# Nanobody design against a halobacterial output domain

The target was the halobacterial output domain-containing protein from Halomicrobium zhouii.

Target sequence: MLHTQPMERPVDRVLAAVAAAEETDLLSLQPPLGDVVDADALNALVSGSQDRAGADVTVQFTYRGHDVTVGPDGDVELQ

Starting nanobody sequence: QVQLVESGGGLVRPGGSLRLSCAASGSILRDFDMGWYRQAPGKQRELVARITSDGSTNYADSVKGRFTISRDNAKNAVYLQMNSLKPEDTAVYYCNAGLSGRLKILYWGQGTQVTVSS

The predicted pose of the binder on its target:
């Protein structure tokens, strides 16, 4: 079995985590995450941290009442 | 881009002192809020001290009166003076630099070990 799976982007992980926490469909989440955060900037900040010999980066914001934390490995934590 | 390098950790007896330093490169620290966090084995990382870009400070209750945070923007550095050290201060200490906006972006150093033991 030969599979190359693209690495899940941080924005996709955020949406998956929120949908799981609310026990709802990804497509039901409003407003779109892109209205709350610059999705390209979030993805670039986390990706750049992994690709560079620099400091680890953590990004925090609020979405749908959740305090979202995205860690340097792209792992998402909700509060 | 941003690199944070901690130094000054080590082994010290109870009642002793250490001074932690955090040197930054790749960005100008003047606009960042800076802080020190610590993490003991099996525990969550906790805030120790913060200093805002305008110089305001905040401390965890457990270190008030014993620890002092300061910054030197000309040297692009932040310091933690740790006096009257106790065994419960034993942890890895992490330097942190943060920018606030719609996203709160936090940069972390690799940490420096502080061990307070007889």
């Amino acid at each position: 079995m030969l599979h190359t799976q693209p690495m899940e982007r941080p924005v996709d992980r955020v949406l998956a985590a929120v949908a799981a926490a609310e026990e709802t469909d990804l497509l039901s989440l409003q407003p779109p995450l892109g209205d709350v955060v610059d999705a390209d900037a979030l993805n670039a900040l986390v990706s750049g941290s992994q690709d560079r010999a620099g400091a680890d980066v953590t990004v925090q914001f609020t979405y749908r009442g959740h305090d979202v934390t995205v860690g340097p490995d792209g792992d998402v934590e909700l509060q | 881009q941003v690199q944070l390098v901690e130094s000054g950790g080590g082994l010290v007896r109870p009642g002793g002192s250490l001074r932690l330093s955090c040197a930054a490169s790749g960005s100008i620290l003047r606009d960042f809020d800076m802080g020190w966090y610590r993490q003991a084995p099996g525990k969550q990382r906790e805030l120790v001290a913060r200093i805002t870009s305008d110089g305001s400070t905040n401390y965890a209750d457990s270190v008030k009166g014993r620890f002092t945070i300061s910054r030197d923007n000309a040297k692009n550095a932040v310091y933690l003076q740790m006096n009257s050290l106790k065994p419960e201060d034993t942890a890895v200490y992490y330097c942190n630099a943060g920018l606030s906006g719609r996203l709160k972006i936090l940069y972390w150093g690799q940490g420096t070990q502080v061990t307070v033991s007889s």

All structures and binding effects described here were computed rather than measured.

## Round 1: R to S at positions 30 and 102

With S30 and S102 in place, predicted binding was far worse than for the starting sequence, which remained the working design. In the binder, R30 (CDR1) had made no steady contact, and R102 (CDR3) had only grazed target D35, V36, Q60 and F61. The variant could not be placed reliably, a loss these sparse contacts did not explain.

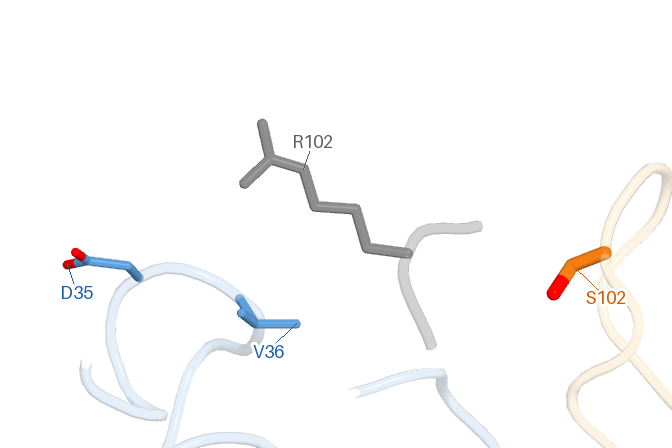
R (gray) to S (orange) at position 102, overlaid on the earlier pose near target D35 and V36 (blue). Each close-up shows one of several predicted models, with close polar atoms joined by dashes; the discussion ignores those that don't recur across predictions.

## Round 2: K to L at position 104

The L104 mutant looked like a large step backward in predicted binding and was dropped. Binder K104 had packed against target Q60 and shared a backbone hydrogen bond with it, whereas the mutant had no dependable pose. Leucine can form the same backbone bond, which suggested that the side chain mattered in this sequence.

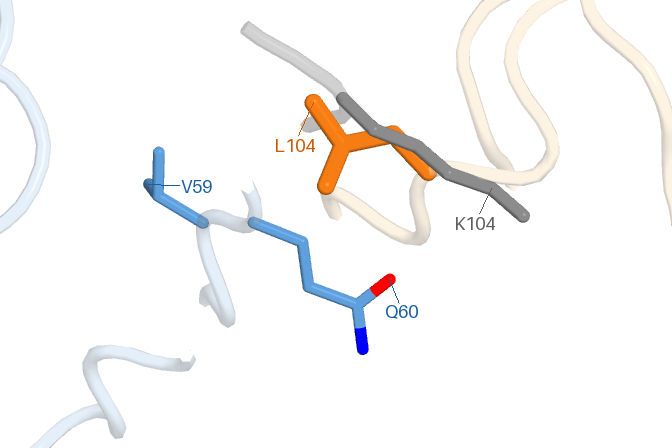
K to L at position 104, overlaid on the earlier pose near target V59 and Q60.

## Round 3: K to L at position 104, L to K at position 106

In the presence of L104 and K106, modelled binding appeared diminished, and the swap was discarded. Binder K104 and L106 had bonded to the backbones of target Q60 and T58, respectively, and both had rested against Q60. No reliable pose remained, although the swap preserved overall charge.

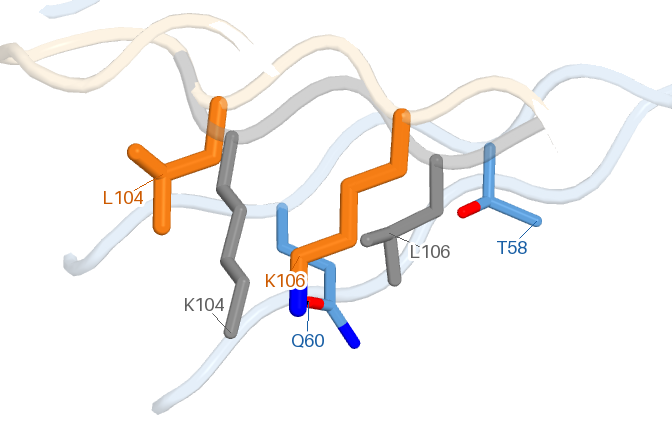
K to L at position 104 and L to K at position 106, with target T58 and Q60.

## Round 4: D to G at position 54, K to L at position 104

The predicted effect of G54 with L104 was greatly reduced engagement, and neither was kept. Binder D54 (CDR2) had lacked stable target contacts, while K104 had engaged target Q60. As with L104 alone, the binder's placement became uncertain.

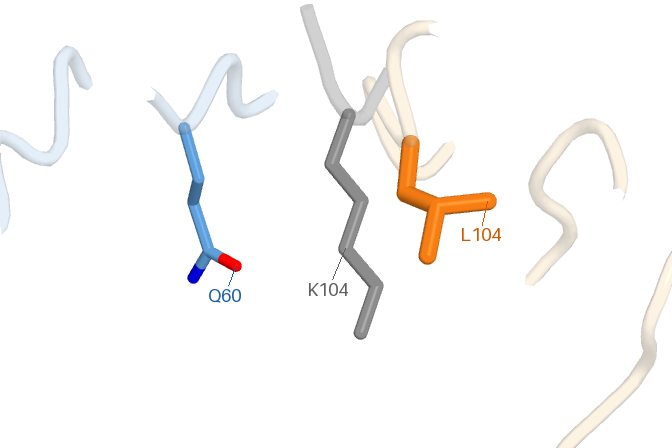
K to L at position 104, superimposed on the earlier pose beside target Q60.

## Round 5: I to W at position 105, L to T at position 106

With W105 and T106 in place, predicted engagement was worse, so the working design stood. Binder I105 had packed against target L45, and L106 against Q60. The variant found no convincing pose. Tryptophan may have been too bulky, but its effect could not be separated from threonine's.

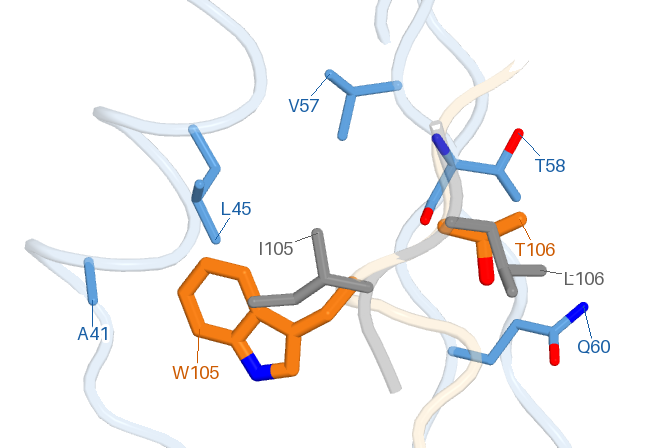
I to W at position 105 and L to T at position 106, overlaid on the earlier pose near target L45, T58 and Q60.

## Round 6: R to Y at position 102, I to S at position 105

The mutant carrying Y102 and S105 looked like a major predicted setback and was rejected. No trustworthy pose emerged. Small, polar serine was plausibly a poor substitute for binder I105 against hydrophobic target L45, though replacing the lightly contacting R102 may also have contributed.

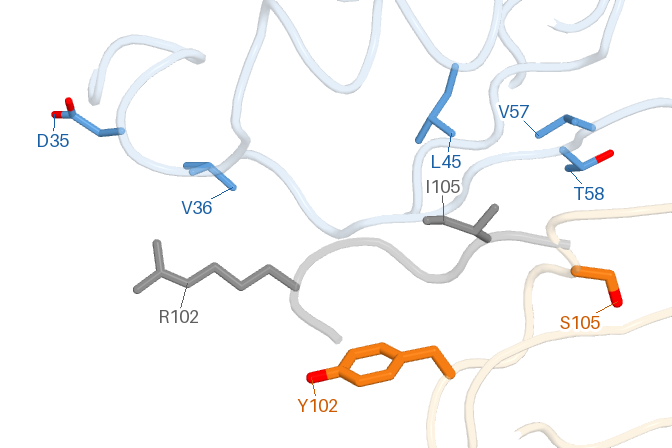
R to Y at position 102 and I to S at position 105, overlaid on the earlier pose near target D35, V36 and L45.

## Round 7: R to K at position 102, K to V at position 104

In the presence of K102 and V104, computed binding appeared sharply diminished, and both were dropped. Binder R102 had brushed the target and K104 had lain against its Q60, but the variant could not be positioned with confidence. Retaining a positive charge at 102 was evidently not enough.

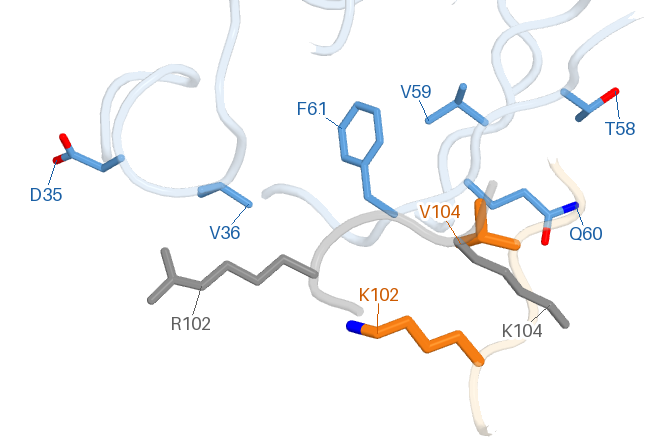
R to K at position 102 and K to V at position 104, overlaid on the earlier pose near target D35, V36 and Q60.

## Round 8: L to V at position 103, Y to F at position 107

The predicted effect of V103 with F107 was improved engagement, and this became the working design. Binder L103 had packed against target V37, V59 and F61, whereas V103 kept only V37. Binder F107 retained tyrosine's contacts with target A55 and V57. A smaller side chain at 103, or losing the hydroxyl at 107, may have suited these nonpolar surfaces.

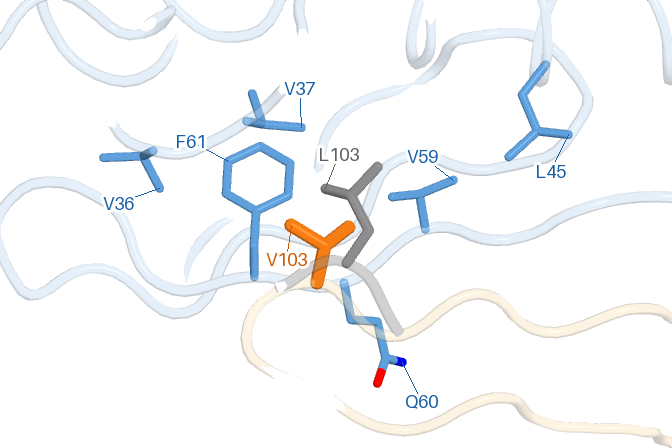
L to V at position 103, with target V37, V59 and F61.

## Round 9: L to S at position 106

With S106 in place, the target was predicted to be engaged better, and the change was carried forward. Serine kept the backbone hydrogen bond to target T58 but lost the packing that leucine had made there in the working design. Binder W108 also lost its packing against target D56 and its hydrogen bond to T58. These losses did not explain the gain.

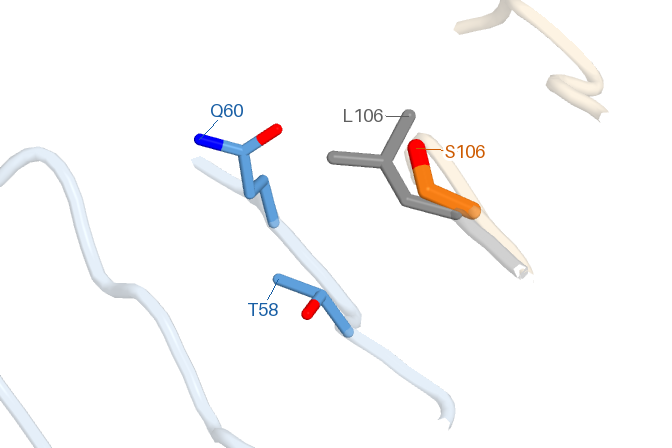
L to S at position 106, with target T58 and Q60.

## Round 10: K to R at position 104, S to K at position 106

The mutant carrying R104 and K106 looked like a large step backward in predicted binding and was set aside. Binder K104 and S106 had paired with the backbone of target Q60 and T58, but the variant had no credible placement. Two long, positive side chains on one face of a strand may have been unfavorable.

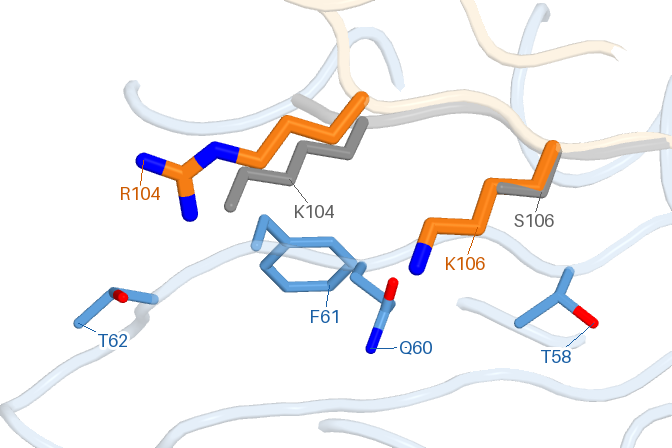
K to R at position 104 and S to K at position 106, overlaid on the earlier pose near target T58 and Q60.

## Round 11: K to I at position 104, S to H at position 106

In the presence of I104 and H106, modelled binding appeared enhanced, and both entered the working design. The backbone bonds to target Q60 and T58 persisted, and binder W108 regained its packing against target D56. Isoleucine's preference for strands may have helped, but neither change was tested alone.

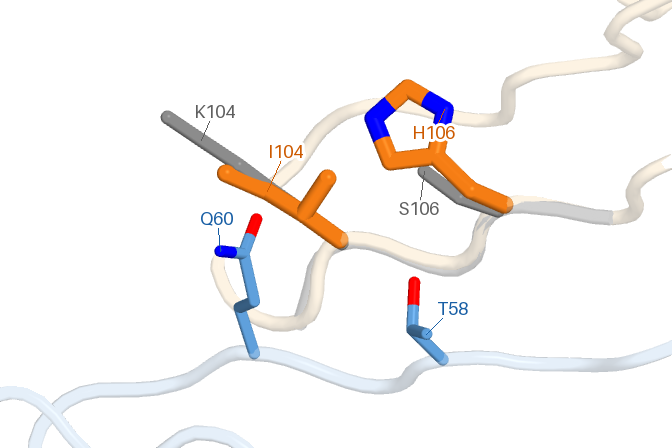
K to I at position 104 and S to H at position 106, with target T58 and Q60.

## Round 12: V to F at position 103, I to N at position 104

The computed effect of F103 with N104 was much weaker engagement, and the pair was rejected. Binder F103 reached target V59 and F61 in addition to valine's partner V37, and N104 kept the backbone bond to target Q60. The contacts did not account for the decline, which might have reflected crowding at 103 or asparagine's low strand propensity.

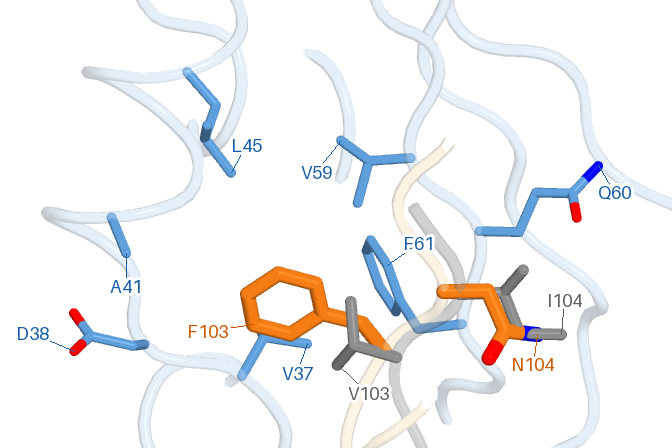
V to F at position 103 and I to N at position 104, with target V37, V59, Q60 and F61.

## Round 13: I to L at position 104, I to D at position 105

With L104 and D105 in place, predicted engagement was far worse, leaving the working design unchanged. Binder I104 had bonded to target Q60 and I105 had rested on target L45, but no reliable arrangement survived. Placing a charged carboxylate against leucine was a likely penalty, though it was not isolated.

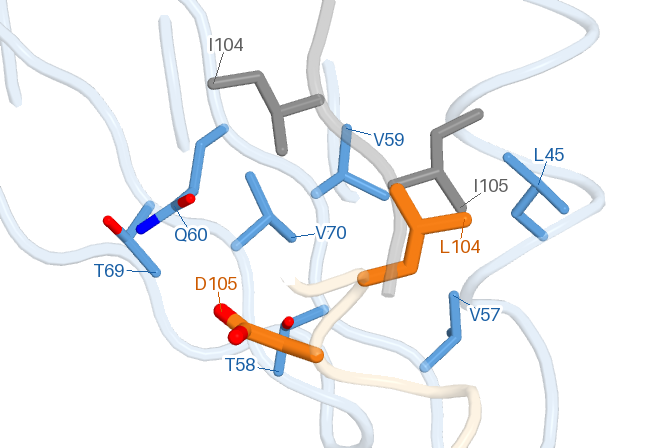
I to L at position 104 and I to D at position 105, overlaid on the earlier pose near target L45 and Q60.

## Round 14: F to L at position 107

The L107 mutant looked like a step backward in predicted binding, so F107 stayed. Phenylalanine had covered target A55 and V57, whereas leucine reached only V57. Binder I105 gained packing against target V59, which apparently did not compensate for losing the ring's reach.

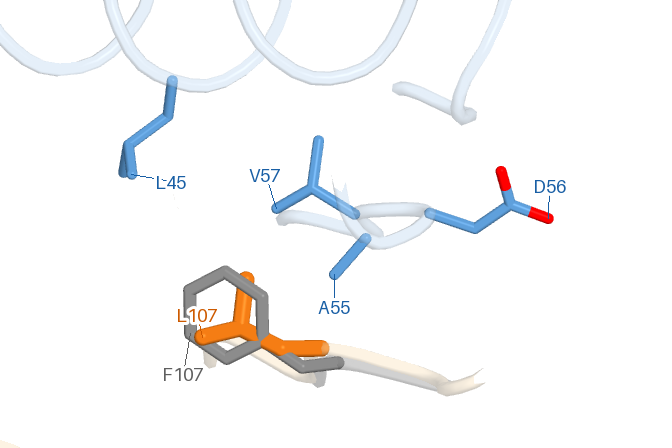
F to L at position 107, with target L45, A55, D56 and V57.

## Round 15: R to Y at position 102, I to T at position 105

In the presence of Y102 and T105, modelled binding appeared greatly diminished, and neither was retained. The light contacts of binder R102 and the packing of I105 against target L45 gave way to an uncertain pose. Threonine is branched like isoleucine but smaller and more polar, which may have hurt, as may the tyrosine.

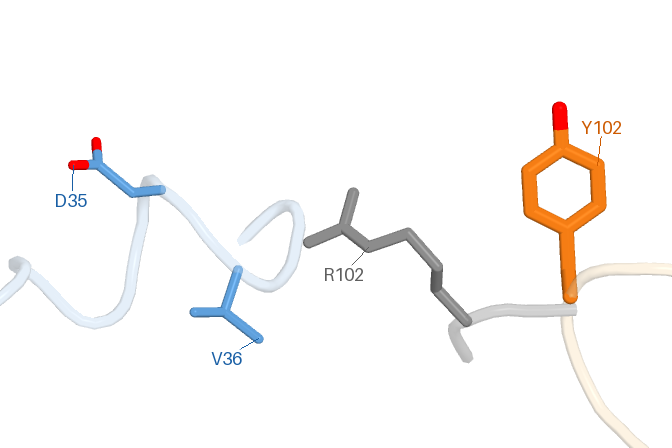
R to Y at position 102, superimposed on the earlier pose near target D35 and V36.

## Round 16: L to N at position 99, I to L at position 104

The predicted effect of N99 with L104 was improved engagement, and both were adopted. Binder position 99 made no persistent target contact before or after. L104 kept the backbone bond to target Q60, and binder V103 gained packing against target F61. Neither change could be credited alone, but the contrast with round 2 suggested that the effect of L104 depended on the surrounding sequence.

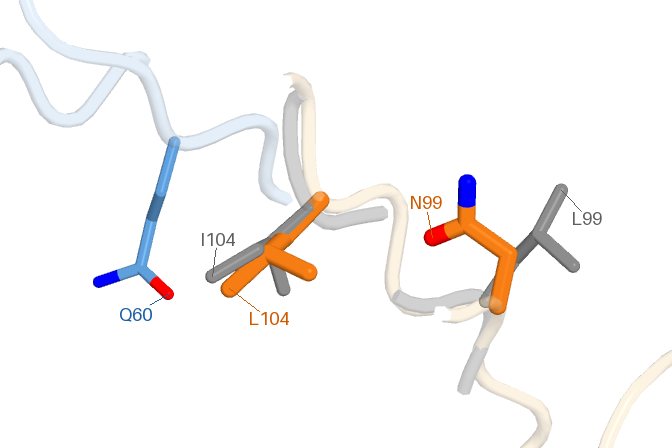
L to N at position 99 and I to L at position 104, with target Q60.

## Final design and target preferences

The best design came from round 16: QVQLVESGGGLVRPGGSLRLSCAASGSILRDFDMGWYRQAPGKQRELVARITSDGSTNYADSVKGRFTISRDNAKNAVYLQMNSLKPEDTAVYYCNAGNSGRVLIHFWGQGTQVTVSS

It differed from the start by N99, V103, L104, H106 and F107. Its predicted binding was far better, and its interface was modelled with moderate confidence.

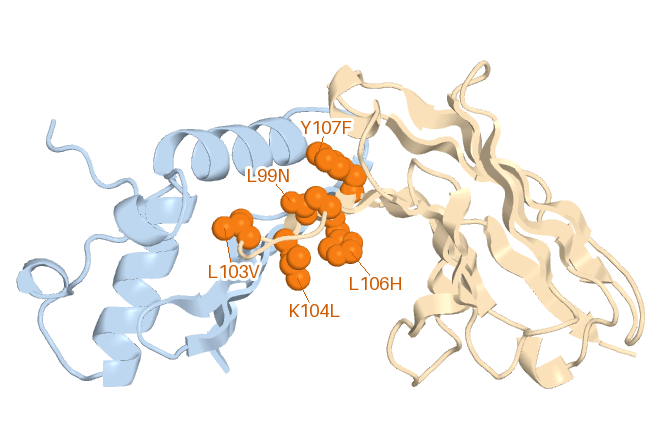
The final complex, with the target pale blue, the binder pale orange and side chains that differ from the start as orange spheres.

The predictions favored a binder that paired with a target strand, through backbone hydrogen bonds from binder positions 104, 106 and 108 to target Q60, T58 and D56. In the binder's framework, W108 also packed against target D56 and hydrogen-bonded to T58, while V2 and L4 met target A55.

For packing, they favored hydrophobic binder side chains: compact valine at 103 against target V37 and F61, isoleucine at 105 against L45, and aromatic phenylalanine at 107 against L45, A55 and V57. At 104, isoleucine or leucine was favored only in certain sequences, while 106 accommodated polar serine or histidine.

The predictions disfavored leucine at 107. They also disfavored variants with polar, charged or very bulky residues at 105, lysine at 106, F103 with N104, or a replacement for R102, although each of these was tested only as part of a pair of changes.